The target is a phage tail assembly protein from Enterobacterales.

Target sequence: MQFTETGTLAYGVQHNGVIHRDFEIRLQTVGDEIEVVAEVGSDIVDANFTVHLLARTLLRLGSIPAEEITPELLKDNLIYEDYTALLKAGRGAKKKLMDMKNGSETTDSTASSSASSDSLKPTSDA

Starting nanobody, numbered sequentially: QVQLQESGGGLVQAGGSLRLSCAASGNTYGLNPMGWYRQAPGKEREFVAAITLAGFTKYADSVKGRFTISRDNAKNTVYLQMNSLKPEDTAVYYCASDARIYWGQGTQVTVSS

Predicted complex (target, then binder):
Amino acid sequence: MQFTETGTLAYGVQHNGVIHRDFEIRLQTVGDEIEVVAEVGSDIVDANFTVHLLARTLLRLGSIPAEEITPELLKDNLIYEDYTALLKAGRGAKKKLMDMKNGSETTDSTASSSASSDSLKPTSDA
Amino acid sequence: QVQLQESGGGLVQAGGSLRLSCAASGNTYGLNPMGWYRQAPGKEREFVAAITLAGFTKYADSVKGRFTISRDNAKNTVYLQMNSLKPEDTAVYYCASDARIYWGQGTQVTVSS
């Protein structure tokens, strides 16, 4: 079971003449980095490295078949605003994990004030 | 919102050492990669070092063997240990995160001969 974050891209990704905006992204794992290094090398400051990580963690993008959500699709179609939105969304998935952990230890719903603003902005704490 | 704050800069003699810190605040879980860039007066900002969550690192050739990047994920802090400093290392050092989406304000490092 994975914690995920969902949202809607501002511009979306074109695939076969259709623009797809709705997404679901999961938490990045150590294994994702290992596999990306194996595929493209360890130039970790290159946007190519980061796009490969996004392609692995993006569980859904509109109705695009999962096997066609590739680094090439993203490199060719993802504009910078949406790229940053996806990076920020991964933090929302971790916040959900942290909120579940806190909720199991406390029932203080008034102190758990974090509105999930990560659908558009990564303003959740930490 | 992620905010990055550098510290640890200062004046040091050639051959000396400094340790820079970059503390992240705000929504800081999973910042990846984190790294350091520097800018000397009249020059373009240049890459120094970077580190991923899994610990993969990259260094500019000019600092390999002298600088070491590390991170403390519990503190959301990245460090740059700078040894065998040279006057050419004089620059403002900037912390950056998430493919350079987030930047700190910089800390001055001055290496005197």
């Amino acid at each position: 079971m994975q914690f995920t974050e969902t949202g809607t891209l501002a511009y979306g990704v074109q695939h076969n003449g259709v623009i797809h905006r709705d997404f679901e992204i999961r938490l990045q794992t150590v294994g994702d980095e290992i596999e990306v290094v194996a595929e493209v090398g360890s130039d970790i400051v290159d946007a190519n490295f980061t796009v490969h990580l996004l392609a692995r963690t993006l569980l859904r993008l509109g109705s695009i078949p999962a096997e066609e959500i590739t680094p090439e699709l993203l490199k060719d179609n993802l504009i910078y605003e949406d790229y940053t939105a996806l990076l920020k969304a991964g933090r929302g998935a971790k916040k959900k994990l942290m909120d579940m952990k806190n909720g199991s230890e406390t029932t203080d719903s008034t102190a758990s004030s974090s509105a999930s603003s990560d659908s558009l902005k990564p303003t959740s704490d930490a | 919102q992620v905010q990055l704050q550098e510290s640890g800069g200062g004046l040091v003699q050639a051959g000396g050492s400094l340790r820079l810190s970059c503390a992240a605040s705000g929504n800081t879980y999973g910042l990846n990669p984190m790294g350091w860039y520097r800018q000397a007066p009249g020059k373009e900002r240049e890459f120094v070092a970077a580190i991923t969550l899994a610990g993969f690192t990259k260094y500019a050739d000019s600092v390999k063997g002298r600088f070491t990047i590390s991170r403390d994920n519990a503190k959301n802090t990245v460090y740059l240990q700078m040894n065998s400093l040279k006057p050419e290392d004089t620059a403002v050092y900037y912390c950056a995160s998430d493919a350079r989406i987030y930047w700190g304000q910089g800390t001055q490092v001055t290496v005197s001969s």

Every structure and outcome here is computed rather than measured, with effects judged by comparing predicted interfaces.

The first design changes the binder's tyrosine 29 to tryptophan, leucine 31 to asparagine and tyrosine 102 to aspartate. Tyr29 rests against target Lys94, while Tyr102 meets target Arg91 and Leu31 grazes it. Predicted binding is stronger, making this the parent for further substitutions. The binder shifts, and Asp102 forms a salt bridge with Arg91. That charge pairing plausibly helps, though its effect isn't isolated.

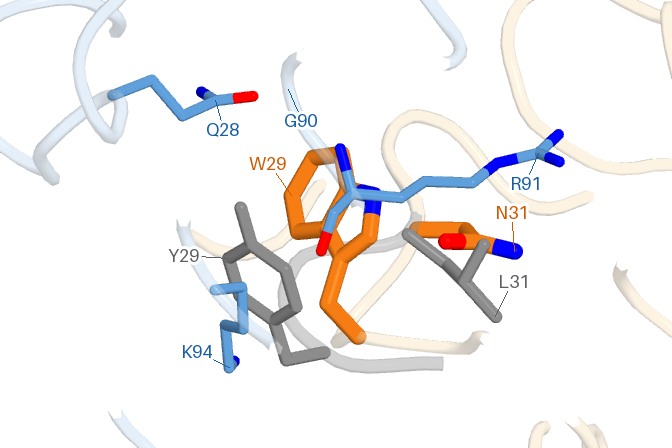
Tyrosine 29 to tryptophan and leucine 31 to asparagine near target Arg91 and Lys94, with old side chains gray, new ones orange and target residues blue. Only one of the repeated predictions is pictured each time, with dashes for its possible hydrogen bonds; the text goes by what most predictions agree on, which may be fewer bonds.

Changing tryptophan 29 to threonine replaces the ring lying against target Lys94. Predicted binding is about the same, and the parent stays. Thr29 only brushes Lys94, and binder Asn32 loses its hydrogen bonds to target Gln28 and Glu33, so these contacts seem dispensable at this stage.

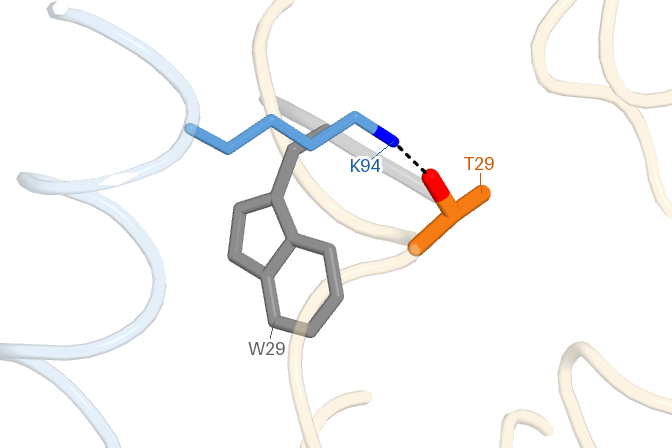
Tryptophan 29 to threonine beside target Lys94.

Next comes glycine 30 to proline, where the binder just reaches target Lys94. This strengthens predicted binding and is carried forward. Pro30's backbone hydrogen-bonds to Lys94, while binder Trp29 gains target Lys95 and binder Asn31 bonds to the backbone of target Gly90. Proline probably steadies the loop in a useful shape.

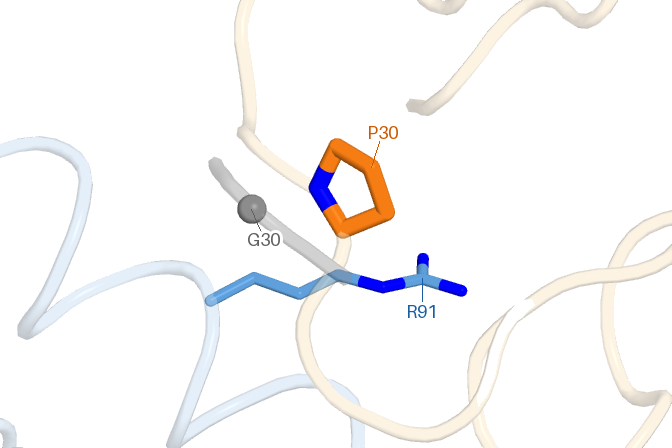
Glycine 30 to proline near target Arg91.

Tryptophan 29 to tyrosine, arginine 100 to lysine and aspartate 102 to tyrosine come together. Trp29 now covers target Lys94, Lys95 and Met98, Arg100 grazes target Val45, and Asp102 pairs with target Arg91. Predicted binding is much weaker. Tyr29 keeps only Lys94, Lys100 makes no lasting contact, and Tyr102 cannot form the salt bridge. Any of these losses could contribute.

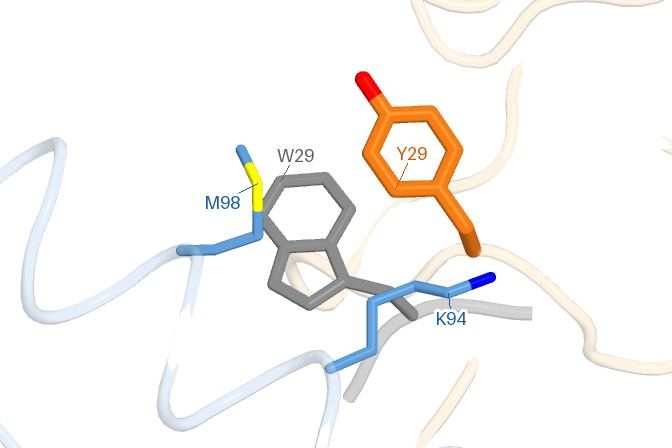
Tryptophan 29 to tyrosine beside target Lys94 and Met98.

Another design combines threonine 52 to asparagine, leucine 53 to histidine and aspartate 102 to tryptophan. Thr52 hydrogen-bonds to target Glu33 and nestles against target Ile44 and Phe49; Leu53 hardly makes contact, and Asp102 holds its salt bridge. The result is far weaker predicted binding. The binder cannot be placed reliably, so no contacts explain why.

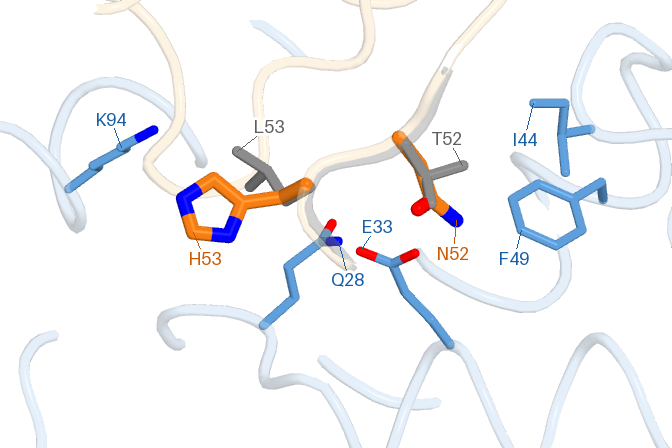
Threonine 52 to asparagine and leucine 53 to histidine, overlaid on the parent near target Glu33, Ile44 and Phe49.

Tryptophan 29 to tyrosine returns with asparagine 31 to leucine and isoleucine 101 to leucine. Trp29 lies along the target's Lys94 helix, Asn31 bonds to target Gly90, and Ile101 touches target Thr84 and Leu87. Predicted binding weakens sharply. The Lys95 contact and Gly90 bond disappear, Leu101 slides toward target Lys88 and Arg91, and binder Lys58 loses its salt bridge to target Asp43, suggesting a widely disturbed fit.

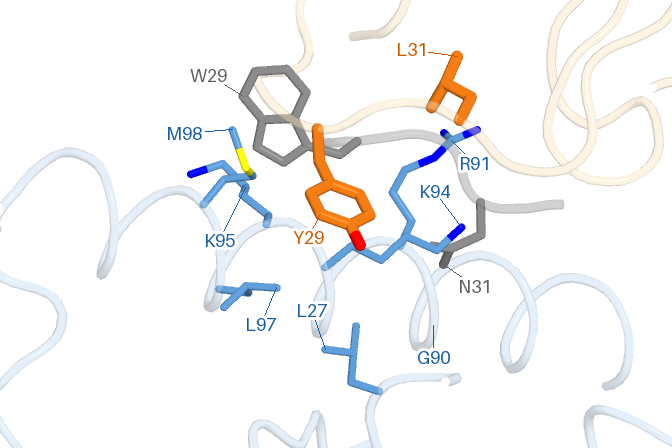
Tryptophan 29 to tyrosine and asparagine 31 to leucine near target Gly90, Lys94 and Met98.

The next substitutions are tryptophan 29 to lysine, phenylalanine 56 to methionine and lysine 58 to methionine. Trp29 touches the target's lysines, Phe56 covers target Glu33, Ile34 and Val37, and Lys58 pairs with target Asp43. Binding is predicted to be much weaker, with no dependable arrangement. Lost rings, a lost charge pair or repulsion between lysines could each be responsible.

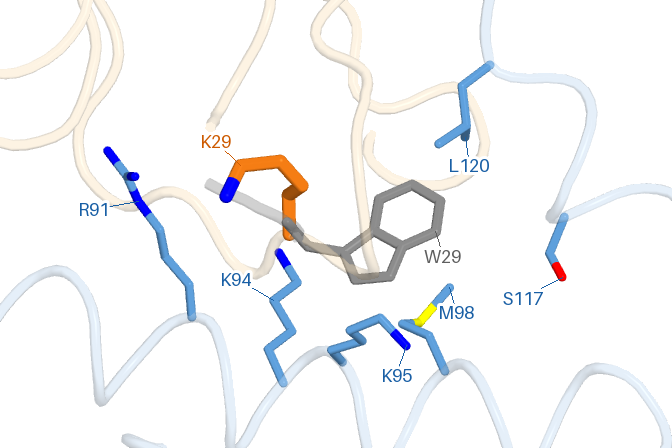
Tryptophan 29 to lysine, overlaid on the parent near target Lys94, Lys95 and Met98.

Tryptophan 29 to glutamine accompanies threonine 52 to leucine and alanine 54 to asparagine. Trp29 sits on the target's Lys94 helix, while Thr52 and the backbone of Ala54 hydrogen-bond to target Glu33. Predicted binding becomes far weaker, and the binder's position is uncertain. Larger side chains may crowd Glu33.

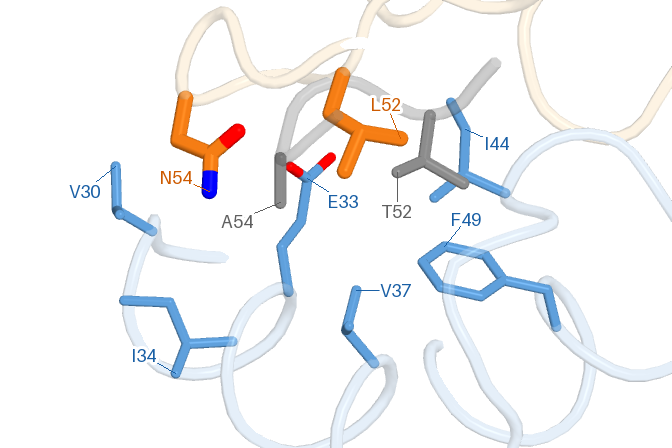
Threonine 52 to leucine and alanine 54 to asparagine near target Val30, Glu33 and Ile44.

Alanine 50 to methionine, phenylalanine 56 to leucine and alanine 99 to valine follow. Ala50 touches target Ile44, Phe56 lies on the target's Glu33 helix, and Ala99 skims target Thr50, Tyr83 and Leu87. This design gives much weaker predicted binding and no trustworthy placement. Perhaps the alanine sites lack room, or the ring is missed.

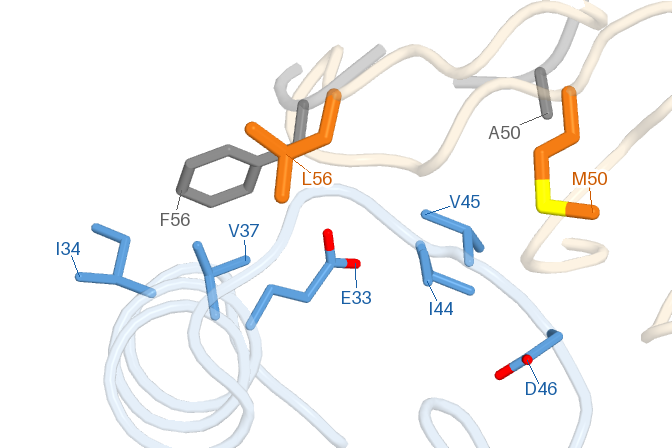
Phenylalanine 56 to leucine and alanine 50 to methionine near target Ile34, Val37 and Ile44.

Threonine 52 to proline joins aspartate 98 to leucine and alanine 99 to valine. Thr52 bonds to target Glu33, Asp98 pairs with target Arg91, and Ala99 makes only light contact. Predicted binding is far weaker. The complex is too uncertain to inspect, but removing both a hydroxyl and a paired charge is plausibly costly.

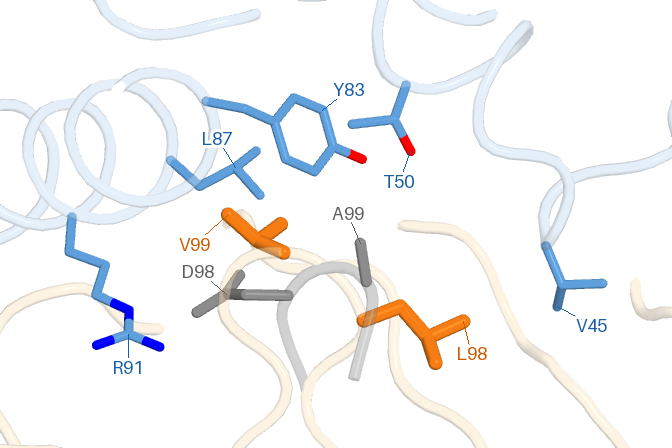
Alanine 99 to valine and aspartate 98 to leucine, overlaid on the parent near target Leu87 and Arg91.

Asparagine 31 to leucine, arginine 100 to lysine and isoleucine 101 to leucine alter the binder's bond to target Gly90, its brush with Val45 and its contact with Thr84 and Leu87. Weaker predicted binding follows. Leu101 keeps both partners, but the Gly90 bond goes and binder Trp29 leaves target Lys95, which may explain the decline.

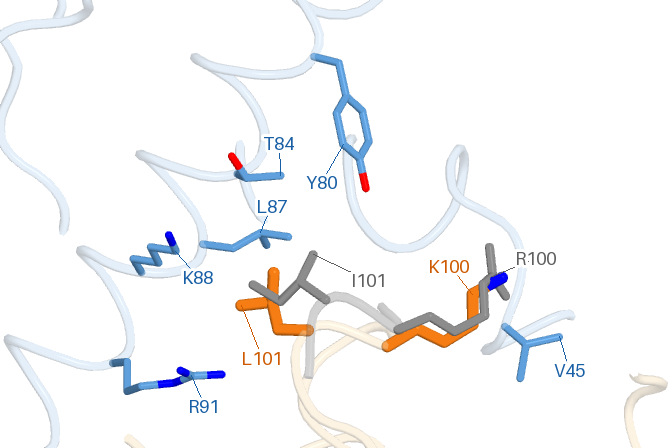
Isoleucine 101 to leucine and arginine 100 to lysine near target Val45, Thr84 and Leu87.

Tryptophan 29 to phenylalanine comes with asparagine 31 to leucine and isoleucine 101 to leucine, all facing the target stretch from Thr84 to Met98. Predicted binding is weaker. Phe29 retains tryptophan's partners, but the target's Gly90 bond and Thr84 contact vanish. The otherwise identical tyrosine design fares worse, suggesting that a ring without the hydroxyl fits this combination better.

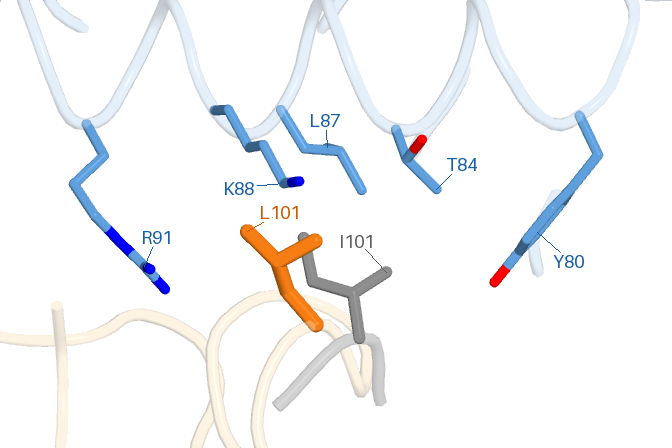
Isoleucine 101 to leucine near target Thr84, Leu87 and Lys88.

Threonine 52 to aspartate changes only the binder residue tucked against target Glu33, Ile44 and Phe49. Predicted binding turns much weaker, with no reliable placement. A negative charge probably suits neither the nearby glutamate nor its hydrophobic neighbors.

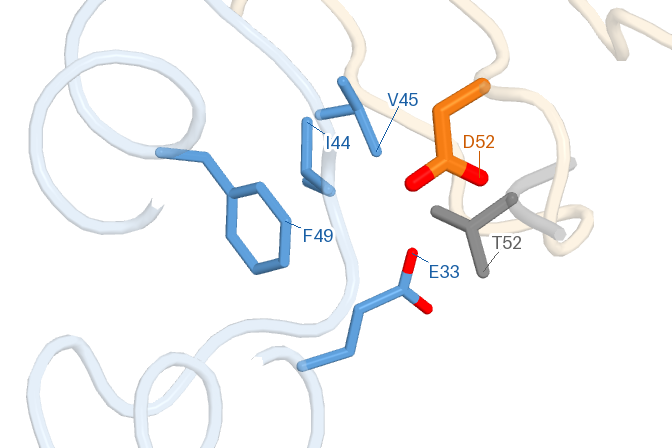
Threonine 52 to aspartate beside target Glu33, Ile44 and Phe49.

The next design has tryptophan 29 to histidine, leucine 53 to phenylalanine and phenylalanine 56 to aspartate. Trp29 and Phe56 each cover a target helix, while Leu53 skims target Gln28, Glu33 and Lys94. Far weaker binding is predicted, and the geometry is uncertain. One possible cause is putting an acid beside target Glu33, Ile34 and Val37.

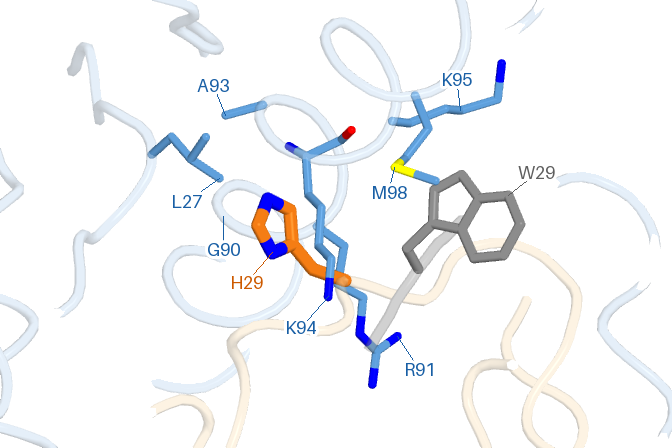
Tryptophan 29 to histidine, overlaid on the parent near target Lys94, Lys95 and Met98.

Asparagine 31 to glycine, asparagine 32 to valine and alanine 50 to valine arrive together. The asparagines hydrogen-bond to target Gly90 and Glu33, and Ala50 touches target Ile44. Predicted binding weakens greatly. Val50 adds target Val45, but both bonds go and binder Trp29 loses the target's lysines. The small residues at 31 and 32 apparently offer little in exchange.

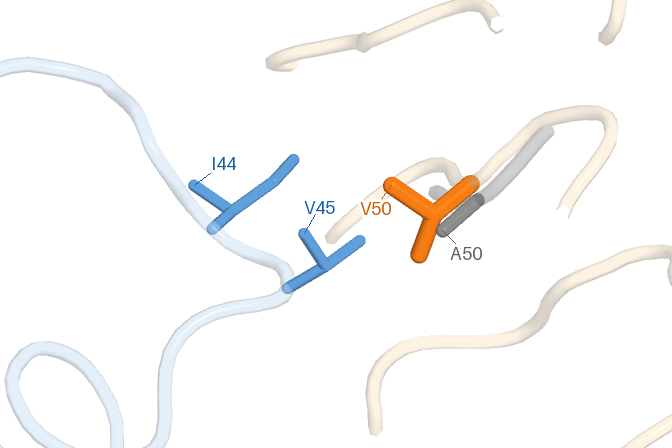
Alanine 50 to valine beside target Ile44 and Val45.

Asparagine 31 to valine and asparagine 32 to phenylalanine replace the same hydrogen-bonding pair, alongside threonine 57 to arginine, where the binder grazes target Ser42 and Ile44. Predicted binding is stronger, and this becomes the parent. Phe32 settles against target Thr50, Leu53, Leu54 and Leu87. Val31 meets target Gly90 and Lys94, its backbone bonding to target Gln28, while Arg57 stays peripheral. The new hydrophobic contacts likely outweigh the lost bonds, though no substitution can take sole credit.

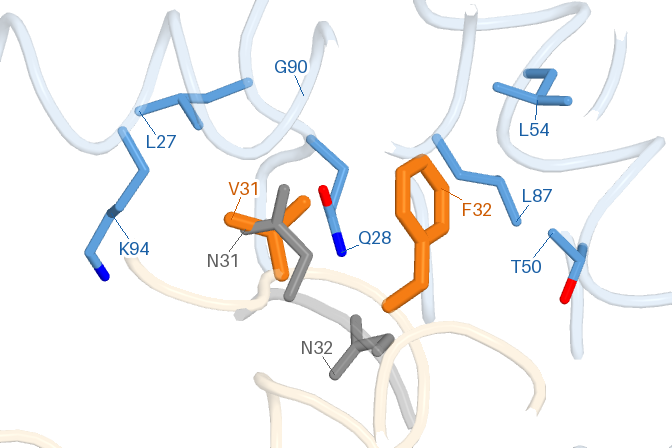
Asparagine 31 to valine and asparagine 32 to phenylalanine near target Gln28, Thr50, Leu54 and Leu87.

Glycine 55 to proline alters a binder residue that just reaches target Glu33. Predicted binding comes out weaker. Pro55 has no consistent contact, binder Ala54 loses target Val30, and binder Trp29 loses target Lys95. This turn may need glycine's backbone freedom.

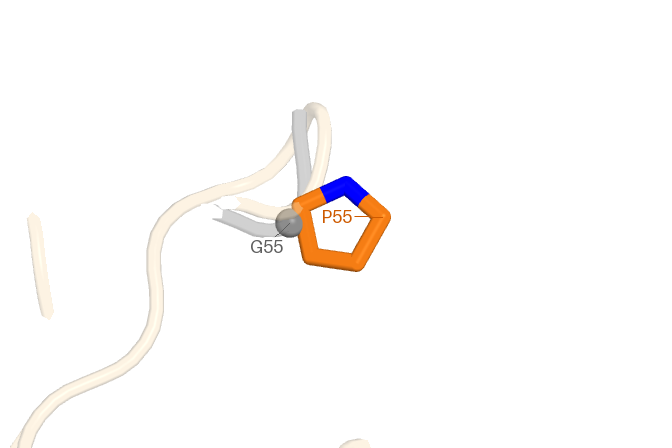
Glycine 55 to proline, with no target residue close enough to draw.

The best design carries tyrosine 29 to tryptophan, glycine 30 to proline, leucine 31 to valine, asparagine 32 to phenylalanine, threonine 57 to arginine and tyrosine 102 to aspartate. Its predicted binding is much stronger than the starting nanobody's, and its interface is confidently modelled.

Final sequence: QVQLQESGGGLVQAGGSLRLSCAASGNTWPVFPMGWYRQAPGKEREFVAAITLAGFRKYADSVKGRFTISRDNAKNTVYLQMNSLKPEDTAVYYCASDARIDWGQGTQVTVSS

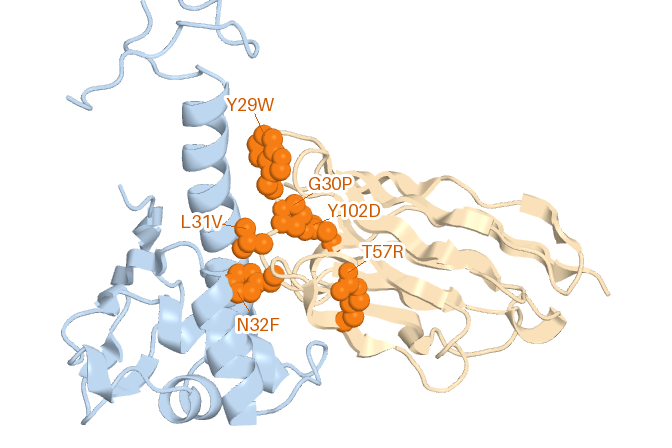
The final complex, with the target pale blue, the binder pale orange and changed side chains as orange spheres.

The predictions favor a binder that combines hydrophobic coverage with matched charges. Its Phe32 covers the target's leucine-rich patch, with Val31 alongside and Pro30 probably shaping the loop. Its Trp29 spans target Lys94, Lys95 and Met98, although threonine does about as well before Pro30 is present. Binder Asp98 and Asp102 pair with target Arg91, and binder Lys58 with target Asp43.

Around target Glu33 and Ile44, the predictions favor keeping the binder's small Ala50 and Ala54, hydrogen-bonding Thr52 and aromatic Phe56, with Ile101 retained against target Leu87. Most of these preferences come from combined substitutions and remain tentative. The clearest things to avoid are aspartate at binder position 52 and proline at 55, each of which weakens predicted binding on its own.